# Exploring replacements in a minibinder for a Streptomyces acetyltransferase

The target is a GNAT family N-acetyltransferase from Streptomyces.

Target sequence: MDLTALRLEAAAGPTGPALLLRPWTATDAPALVETYRDAVLRRWTGGAVDDEASAAGWVREQERGRATGERFAFAVVERRPDGTEGALAGHVVLKRPVAGAPGAEVGYWTAGHARGRGVAPRALDALVDWAFAAFAEDGLTRLELLHQQDNTASCRVAEKTGFALTGLLPAAPPAFPLAGHLHTVVRAAQQEDREAARQEGRKADRRGDRET

Starting binder sequence: MVRKAEALAEIIISWLDKILRFYRNNGNPDAKLLSKRFFEEDGKTYVELRVEVDGEEWEYLWEVINASDFV

The two are predicted to dock like this:
């Protein structure tokens, strides 16, 4: 699979248009600058983008992560009725710094103008489905979403996308005075593990036992 | 195949990265991790973290909680 050109889709929802998830490109820099003027976005993601130069740098970091296979970031763009790209609506990312690991982290943000239209849950569902399918043979069975406890919007997104609350993360005053939330989603690993074991057994002239 | 300690360590590291990014993007661009050290004591696993923010050092001692404690 050519991951450098990968595009994903999310269907239109009751509250908004269809979404295209595509790699970030340098031509997104002006829209990214405008997006980062939003105070809510800056609060929860940090305000790393202030001008087109820093936006271009941010995009290059996403491109670098995709090239190394450690980070798969997507610009989330609204589809116009004629199928063309409309406004930048958000960002979703899969972070896989360790090849072969059973777990990986996801992240996202929503542009201020696009909030309340189901962008984050729809985009995250598409990313999650893609990630489990794309990395099933590489052993991926679990995804994690981390957020500050008082970021209640992120908690609702986790609920809508099936990321169960599975733990708390330590507070780190003064910046993070409250505990964080750890949310987890697990894909049906037993069936995939049995199929992988069956394949390994055929290669090694196996018996049917799925001992690991 | 995932050992609990390894998974929890990766989660703690990611959480620390979020804290450092927050500082860097809110007036402390040179915020950085100085050291991290995992150790065991009395059957529990801990991580000791030292970070620098605006020329000052902060120290955190966090217990690395296994996944079964989340239930």
């Amino acid at each position: 699979m050519d991951l450098t050109a990968l595009r994903l889709e999310a269907a239109a929802g009751p509250t908004g248009p269809a979404l295209l998830l595509r790699p970030w490109t340098a031509t997104d820099a002006p829209a990214l600058v405008e997006t980062y003027r939003d105070a809510v976005l800056r609060r929860w993601t940090g305000g790393a983008v202030d001008d087109e130069a820093s936006a271009a740098g941010w995009v290059r970091e996403q491109e670098r992560g995709r090239a190394t296979g450690e980070r798969f970031a997507f610009a989330v763009v609204e589809r116009r009725p004629d199928g063309t790209e409309g406004a930048l609506a958000g960002h979703v990312v899969l972070k896989r710094p360790v090849a072969g690991a059973p777990g990986a982290e996801v992240g996202y943000w929503t542009a201020g103008h696009a909030r309340g239209r189901g962008v984050a849950p729809r985009a995250l569902d598409a990313l999650v489905d893609w990630a489990f399918a794309a990395f099933a043979e590489d052993g991926l069975t679990r995804l994690e979403l981390l957020h500050q406890q008082d970021n209640t919007a992120s908690c609702r997104v986790a609920e809508k996308t099936g990321f169960a609350l599975t733990g708390l993360l330590p507070a780190a005053p003064p910046a993070f005075p409250l505990a964080g939330h750890l949310h987890t989603v697990v894909r049906a690993a037993q069936q995939e593990d049995r199929e992988a074991a069956r394949q390994e057994g055929r290669k090694a002239d196996r018996r049917g036992d799925r001992e690991t | 195949m995932v050992r609990k300690a390894e998974a929890l360590a990766e989660i703690i590291i990611s959480w620390l990265d979020k804290i450092l990014r927050f500082y860097r993007n809110n007036g402390n661009p040179d915020a950085k991790l100085l050291s991290k050290r995992f150790f065991e004591e009395d059957g529990k696993t801990y991580v000791e973290l030292r970070v620098e923010v605006d020329g000052e050092e902060w120290e955190y001692l966090w217990e690395v909680i296994n996944a079964s404690d989340f239930v």

All structures and binding effects described here are computed predictions rather than measurements.

## 1. I19A, Y23E and D69L

The predicted consequence of I19A, Y23E and D69L is stronger binding. On the binder's first helix, the smaller Ala19 still touches the target's Phe176 but gives up Ala172. Binder Glu23 keeps the tyrosine's hydrogen bond to the backbone of target Ala175 and adds packing against Pro174, while Leu69, in the binder's tail, only grazes the target. Less bulk may help the helix settle against this target loop, though no single replacement can be credited. This variant becomes the parent sequence.

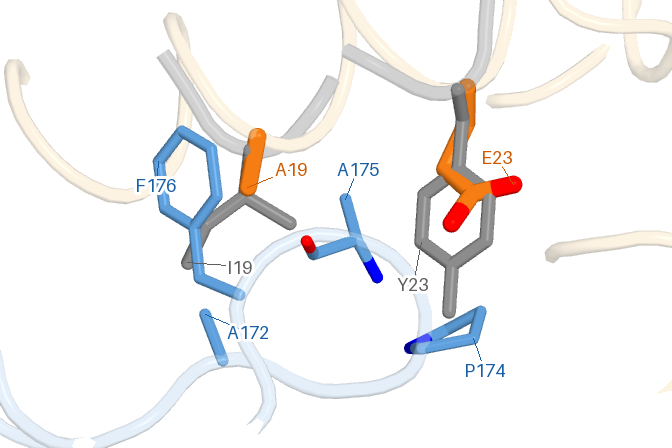
Y23E and I19A beside target Ala172, Pro174, Ala175 and Phe176, with old side chains in gray, new ones in orange and target residues in blue. Only one of the repeated predictions is pictured each time, with dashes for its possible hydrogen bonds; the text goes by what most predictions agree on, which may be fewer bonds.

## 2. K18V and F70H

For binding to the target, K18V with F70H is predicted to be severely detrimental. The variant has no reliable modelled pose. In the parent sequence, binder Lys18 forms a salt bridge with target Glu105 and packs against Leu146 and Phe176, whereas binder Phe70 hardly makes contact. Valine is short and nonpolar, so leaving that glutamate without its partner is the likelier problem. Neither replacement is kept.

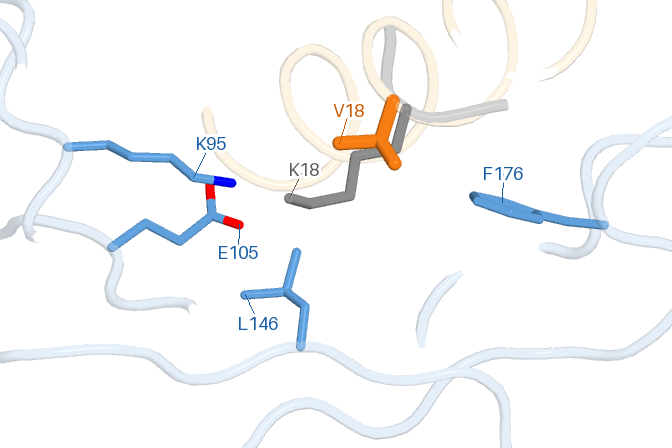
K18V near target Lys95, Glu105, Leu146 and Phe176.

## 3. F22Y and A67L

No effect on affinity is expected from F22Y and A67L. The binder's Tyr22 retains the ring's packing against target Gly46, Ala175 and Phe176, but loses Arg43 and Thr45. Leu67 in the tail merely brushes the target. The added hydroxyl seems tolerated without being useful, and the parent sequence stands.

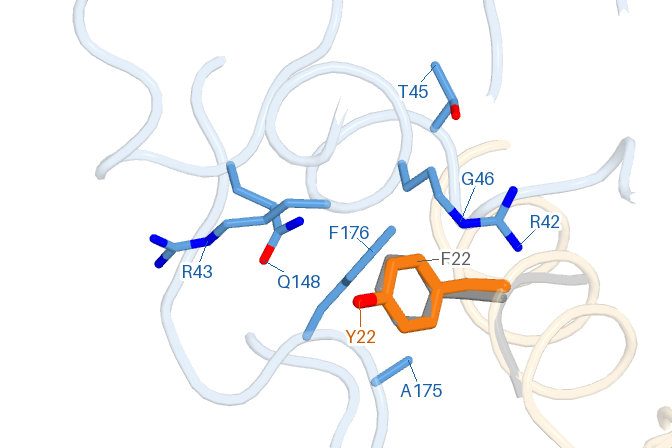
F22Y among target Arg43, Thr45, Gly46, Ala175 and Phe176.

## 4. A7I and K18H

A7I and K18H, applied together, yield a binder predicted to be tighter. Binder His18 trades the salt bridge with target Glu105 for a hydrogen bond and still packs against Phe176. Being mostly uncharged, histidine can partner the glutamate without the lysine's unfavorable closeness to target Lys95. That is a plausible explanation, although binder Ile7 also begins to skim target Arg142. Both replacements carry forward.

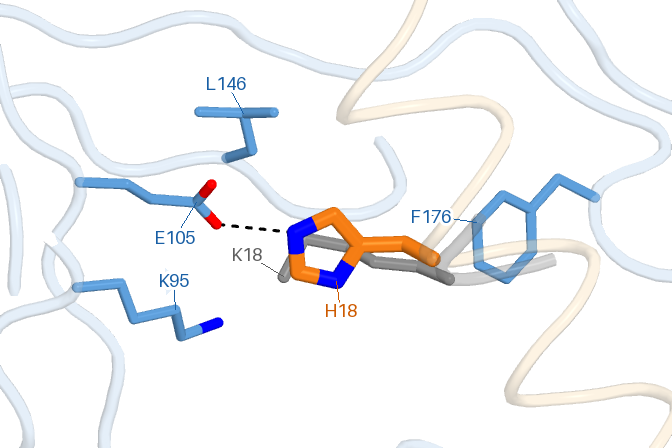
K18H with target Lys95, Glu105, Leu146 and Phe176.

## 5. R3E, E23L and Y60H

The model says R3E, E23L and Y60H weaken the interface. On the binder's third strand, Tyr60 packs against target Ala172 and Pro173 and hydrogen bonds to the Pro173 backbone, while the shorter histidine scarcely reaches. Binder Leu23 packs against the same loop but cannot hydrogen bond through its side chain, and position 3 makes no lasting contact. A looser hold on the loop probably explains the decline, and the variant is dropped.

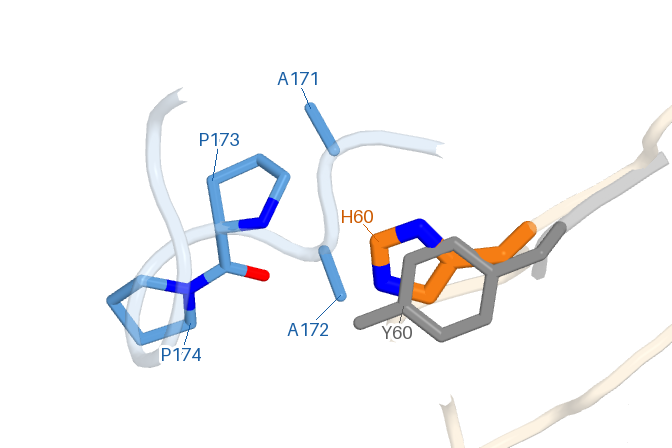
Y60H beside the target loop from Ala171 to Pro174.

## 6. I7K and A19E

The expected consequence of I7K and A19E is much weaker binding. No dependable pose emerges, so the cause is uncertain. Glutamate at binder position 19 would push a larger, charged group toward the target's nonpolar Phe176, and lysine at position 7 could bring a positive charge near target Arg142. The parent sequence is unchanged.

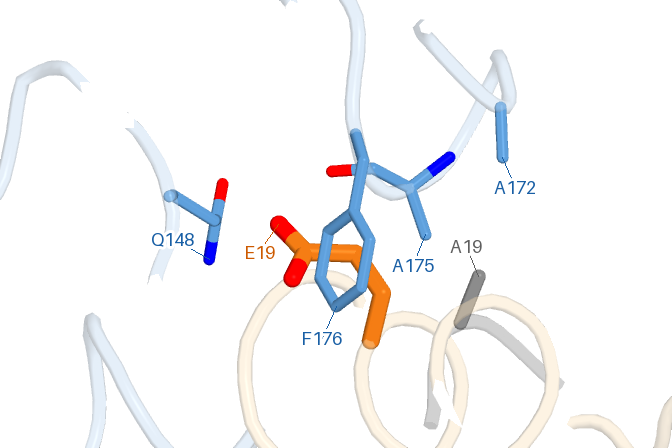
A19E, laid onto the earlier design's pose, near target Gln148, Ala172, Ala175 and Phe176.

## 7. S14R and A67Y

For binding to the target, S14R with A67Y is predicted to be beneficial. Ser14 on the binder's helix hydrogen bonds to target Glu105, but the long, positive arginine forms salt bridges with both Glu105 and Glu144. Binder Tyr67 has no persistent contact here, so matching this acidic patch is the more likely source of the gain. Both replacements join the parent sequence.

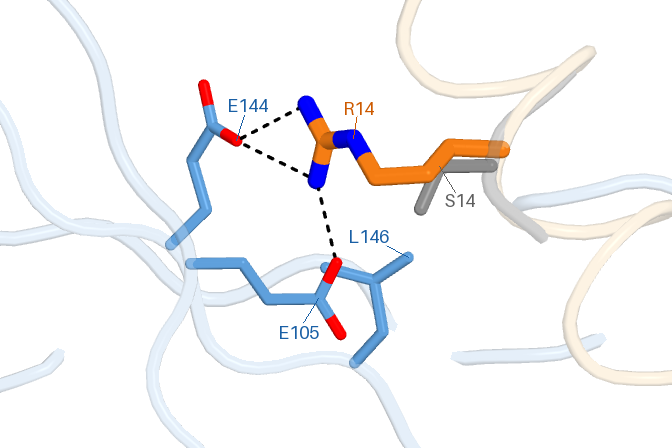
S14R with target Glu105, Glu144 and Leu146.

## 8. I11Y and R21T

The computed effect of I11Y and R21T on affinity is negligible. Binder Tyr11 loses the isoleucine's packing against target Glu144, Leu146 and Leu182, keeping only light contact nearby. Binder Thr21 gives up a salt bridge with target Glu61 but also escapes the like charge of Arg71. New contacts elsewhere, including binder Val53 against target Pro174, may offset the losses. The variant is not adopted.

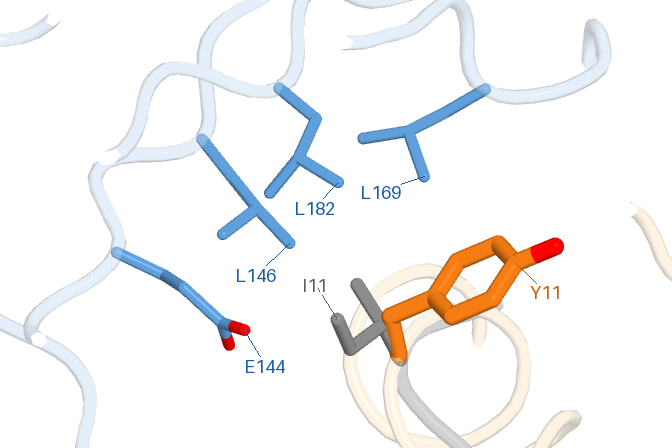
I11Y near target Glu144, Leu146, Leu169 and Leu182.

## 9. N66Q and F70H

N66Q and F70H yield a binder predicted to match the parent sequence. Binder position 66 has no stable contact before or after, and His70 only grazes the target's Arg142, against which the phenylalanine packs. Neither is kept, but this tolerance of F70H points toward K18V as the problem in variant 2, albeit in a different background.

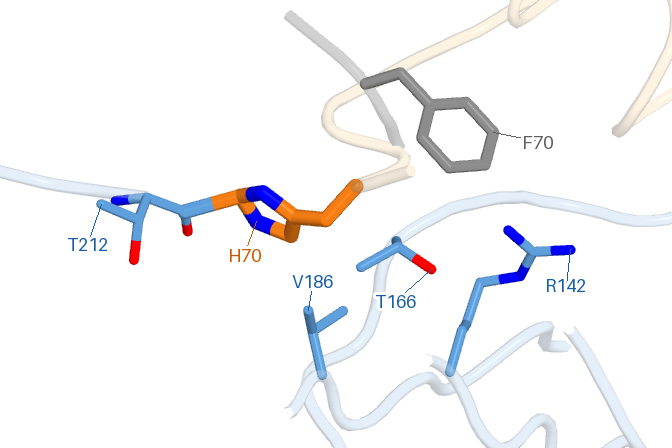
F70H near target Arg142, Thr166 and Val186.

## 10. I12T, E23N and F70A

According to the model, I12T, E23N and F70A weaken the interface. Binder Thr12 still meets target Pro170, with less nonpolar surface to offer. Binder Asn23 keeps the hydrogen bond to target Ala175 but shifts its packing to Pro174, and Ala70 largely lets go of target Arg142. The salt bridge from binder Arg21 to target Glu61 also disappears. Small losses may be adding up, and the variant is discarded.

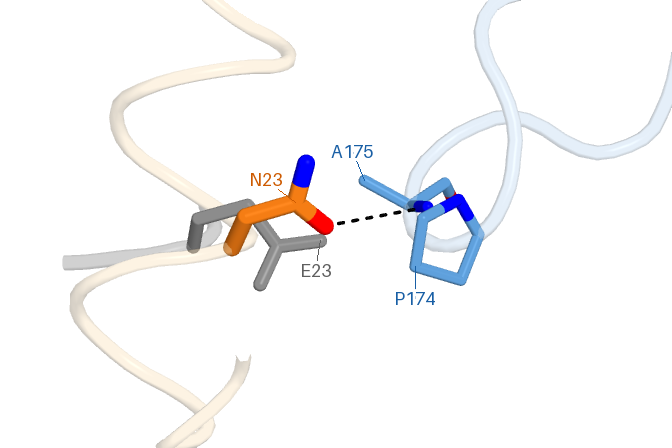
E23N beside target Pro174 and Ala175.

## 11. L8M and W58R

The modelled consequence of L8M and W58R is strengthened binding. On the helix, flexible Met8 packs against target Leu182, which the leucine only brushes. On the third strand, Arg58 exchanges the tryptophan's packing on target Pro174 for a hydrogen bond to the Pro173 backbone. The binder's tail also gains backbone hydrogen bonds with target Thr166 and Leu168. Any of these could contribute, and this becomes the parent sequence.

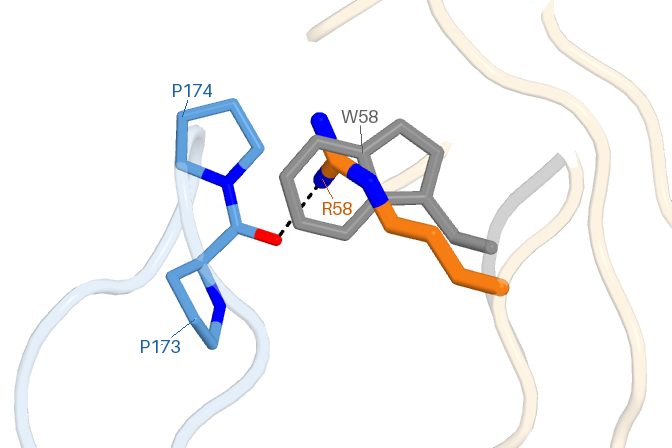
W58R next to target Pro173 and Pro174.

## 12. A19G and E23P

For binding, A19G with E23P is expected to be highly detrimental. Binder Gly19 has no methyl group to rest on target Phe176, and Pro23 loses the packing and hydrogen bond at Ala175. Glycine and proline both tend to destabilize helices, which may be why binder His18 also loses target Glu105 and binder Phe22 loses Phe176. Both replacements are dropped.

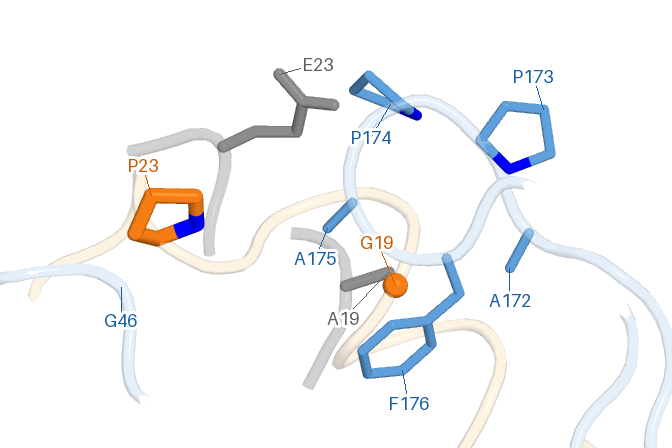
A19G and E23P near target Gly46 and the loop from Ala172 to Phe176.

## 13. H18K and Y67A

The predicted effect of H18K and Y67A on affinity is detrimental. Binder Lys18 regains its salt bridge with target Glu105, along with its closeness to the positive Lys95. Ala67 removes a lightly touching ring, and the binder's tail loses its backbone hydrogen bonds to target Thr166 and Leu168. This fits the preference for histidine suggested by variant 4, though the tail could also be responsible. The parent sequence stays.

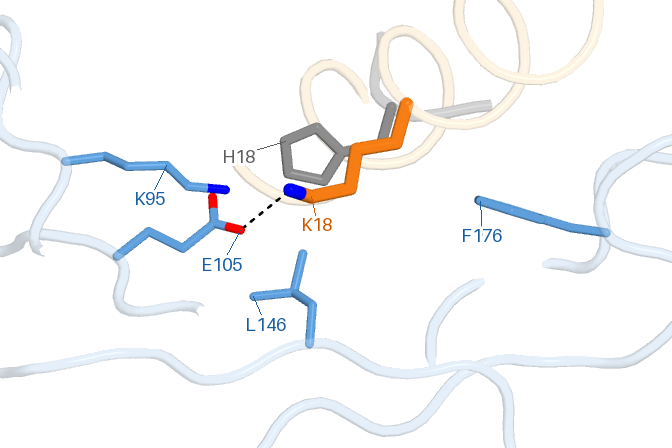
H18K with target Lys95, Glu105, Leu146 and Phe176.

## 14. I13L and E41R

I13L and E41R, applied to this binder, are predicted to tighten binding. Neither position, on the helix and first strand respectively, has lasting contact with the target before or after. Elsewhere, binder Asn25 gains a hydrogen bond to the backbone of target Thr45, while binder Glu23 loses its bond to Ala175. The contacts do not clearly explain the improvement. Both replacements enter the parent sequence.

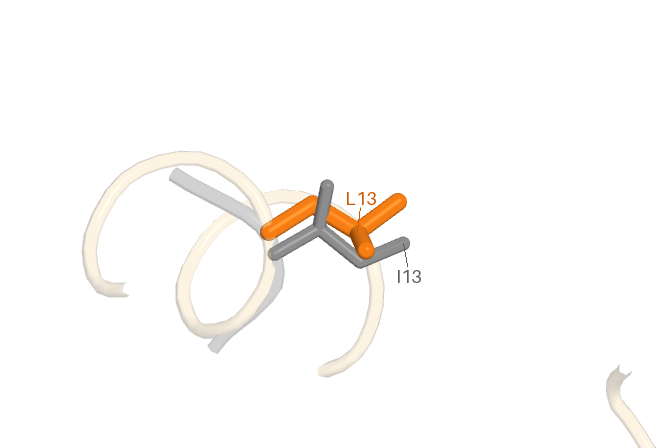
I13L, with no target residue close enough to be drawn.

## 15. F22M and W62H

The model says F22M and W62H greatly weaken the interface. Binder Met22 keeps most of the phenylalanine's contacts, losing target Trp44. On the third strand, His62 retains the hydrogen bond to the backbone of target Ala171 and the packing on Pro170, but no longer covers Ala172. The tail loses contacts too. Tryptophan's broad ring may support both this interface and the binder's own fold. The variant is set aside.

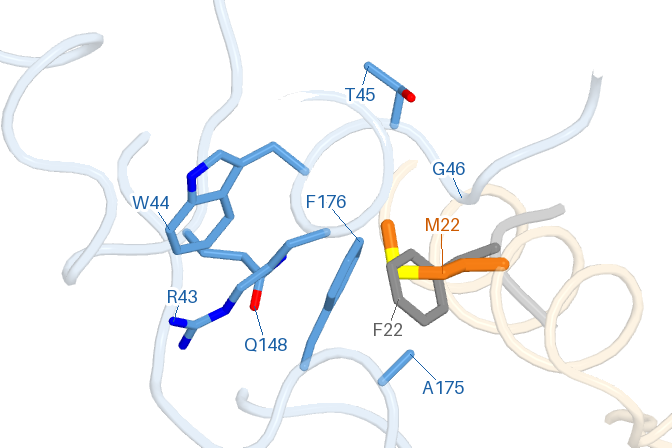
F22M among target Trp44, Thr45, Gly46, Ala175 and Phe176.

## 16. F22M and T45V

The expected consequence of F22M and T45V is preserved binding. This time binder Met22 packs against target Trp44, Thr45, Ala175 and Phe176, while the binder's own position 45, on its second strand, makes no sustained contact. Methionine appears to be an adequate hydrophobic substitute, which implicates W62H in the previous variant. The parent sequence is retained.

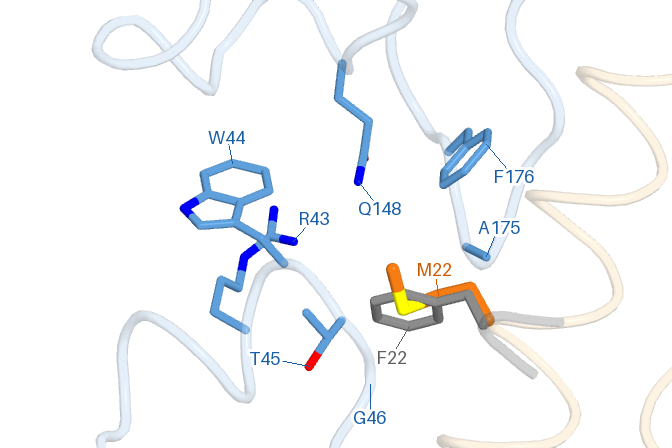
F22M beside target Trp44, Thr45, Ala175 and Phe176.

## 17. A5E and F70N

For binding to the target, A5E with F70N is predicted to be neutral. Binder position 5 stays out of the interface, and Asn70 skims target Val186 much as the phenylalanine does. With so little contact, these positions seem able to accept polar side chains. Neither replacement carries forward.

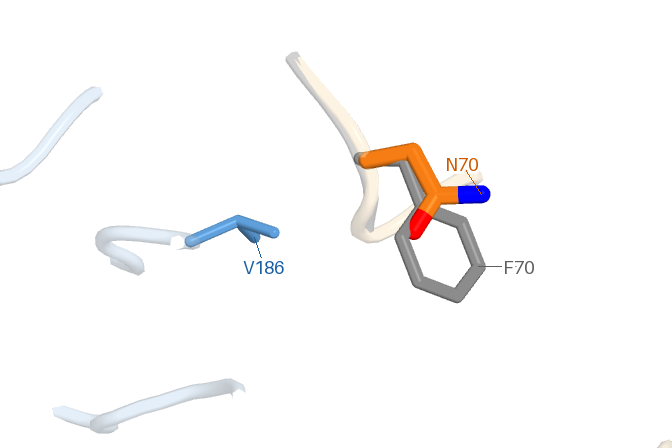
F70N near target Val186.

## 18. I11T, Y67F and F70N

The expected effect of I11T, Y67F and F70N on affinity is detrimental. Binder Thr11 still packs against target Glu144 and Leu182 and even adds a hydrogen bond to Glu144. Binder Phe67 loses target Leu168, Asn70 drifts out of contact, and neighboring tail contacts fade. Since F70N is tolerated in variant 17, the reduced nonpolar bulk at position 11 or the missing hydroxyl at 67 is the likelier cause. The variant is not kept.

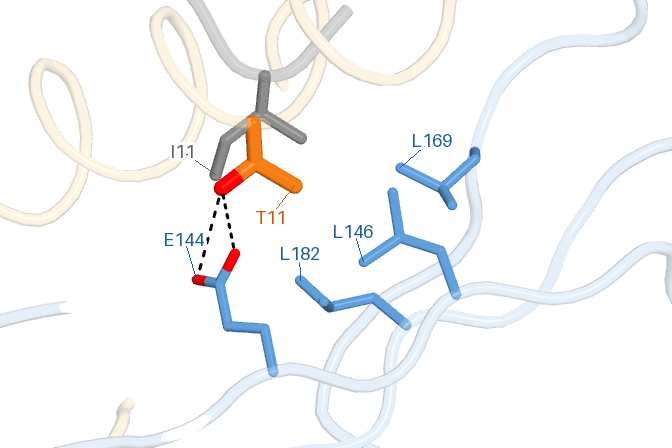
I11T near target Glu144, Leu146, Leu169 and Leu182.

## What this target wants from a binder

The best design is variant 14, predicted to bind far better than the start, with a confidently modelled interface. It carries A7I, L8M, I13L, S14R, K18H, I19A, Y23E, E41R, W58R, A67Y and D69L.

Final binder sequence: MVRKAEIMAEIILRWLDHALRFERNNGNPDAKLLSKRFFERDGKTYVELRVEVDGEEREYLWEVINYSLFV

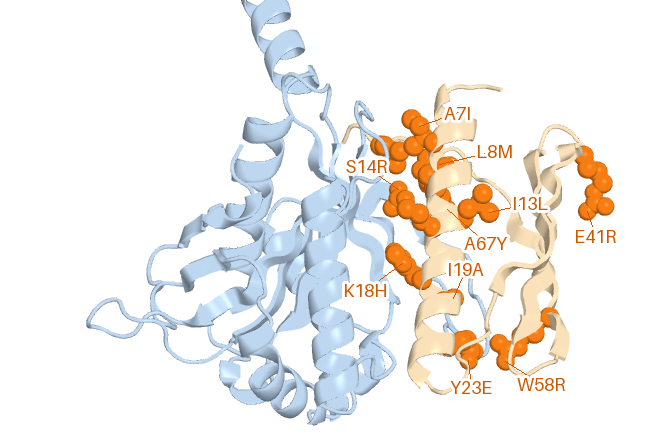
The final complex, with the target in pale blue, the binder in pale orange and side chains that differ from the start as orange spheres.

The predictions favor a helix with a hydrophobic face and well-placed polar partners. Binder Trp15, never replaced, lies among target Leu146, Leu169, Pro170 and Phe176, with Met8, Ile11 and Ile12 extending the nonpolar surface. Position 19 appears best served by a small, helix-friendly alanine, and position 22 by a sizeable hydrophobic side chain. Arg14 suits the target's Glu105 and Glu144, while His18 offers Glu105 a hydrogen bond without placing a full positive charge near Lys95.

The target's loop from Pro170 to Phe176 appears to reward large aromatics that also hydrogen bond to its backbone, as binder Tyr60 and Trp62 do, with Arg58 and Glu23 alongside. In the binder's tail, the predictions favor keeping Tyr67, while position 70 is more forgiving.

Because replacements come in groups, the cautions are inferences. The predictions argue against shrinking binder positions 60 and 62 to histidine, putting valine at 18 or glutamate at 19, and introducing glycine or proline into the contacting helix.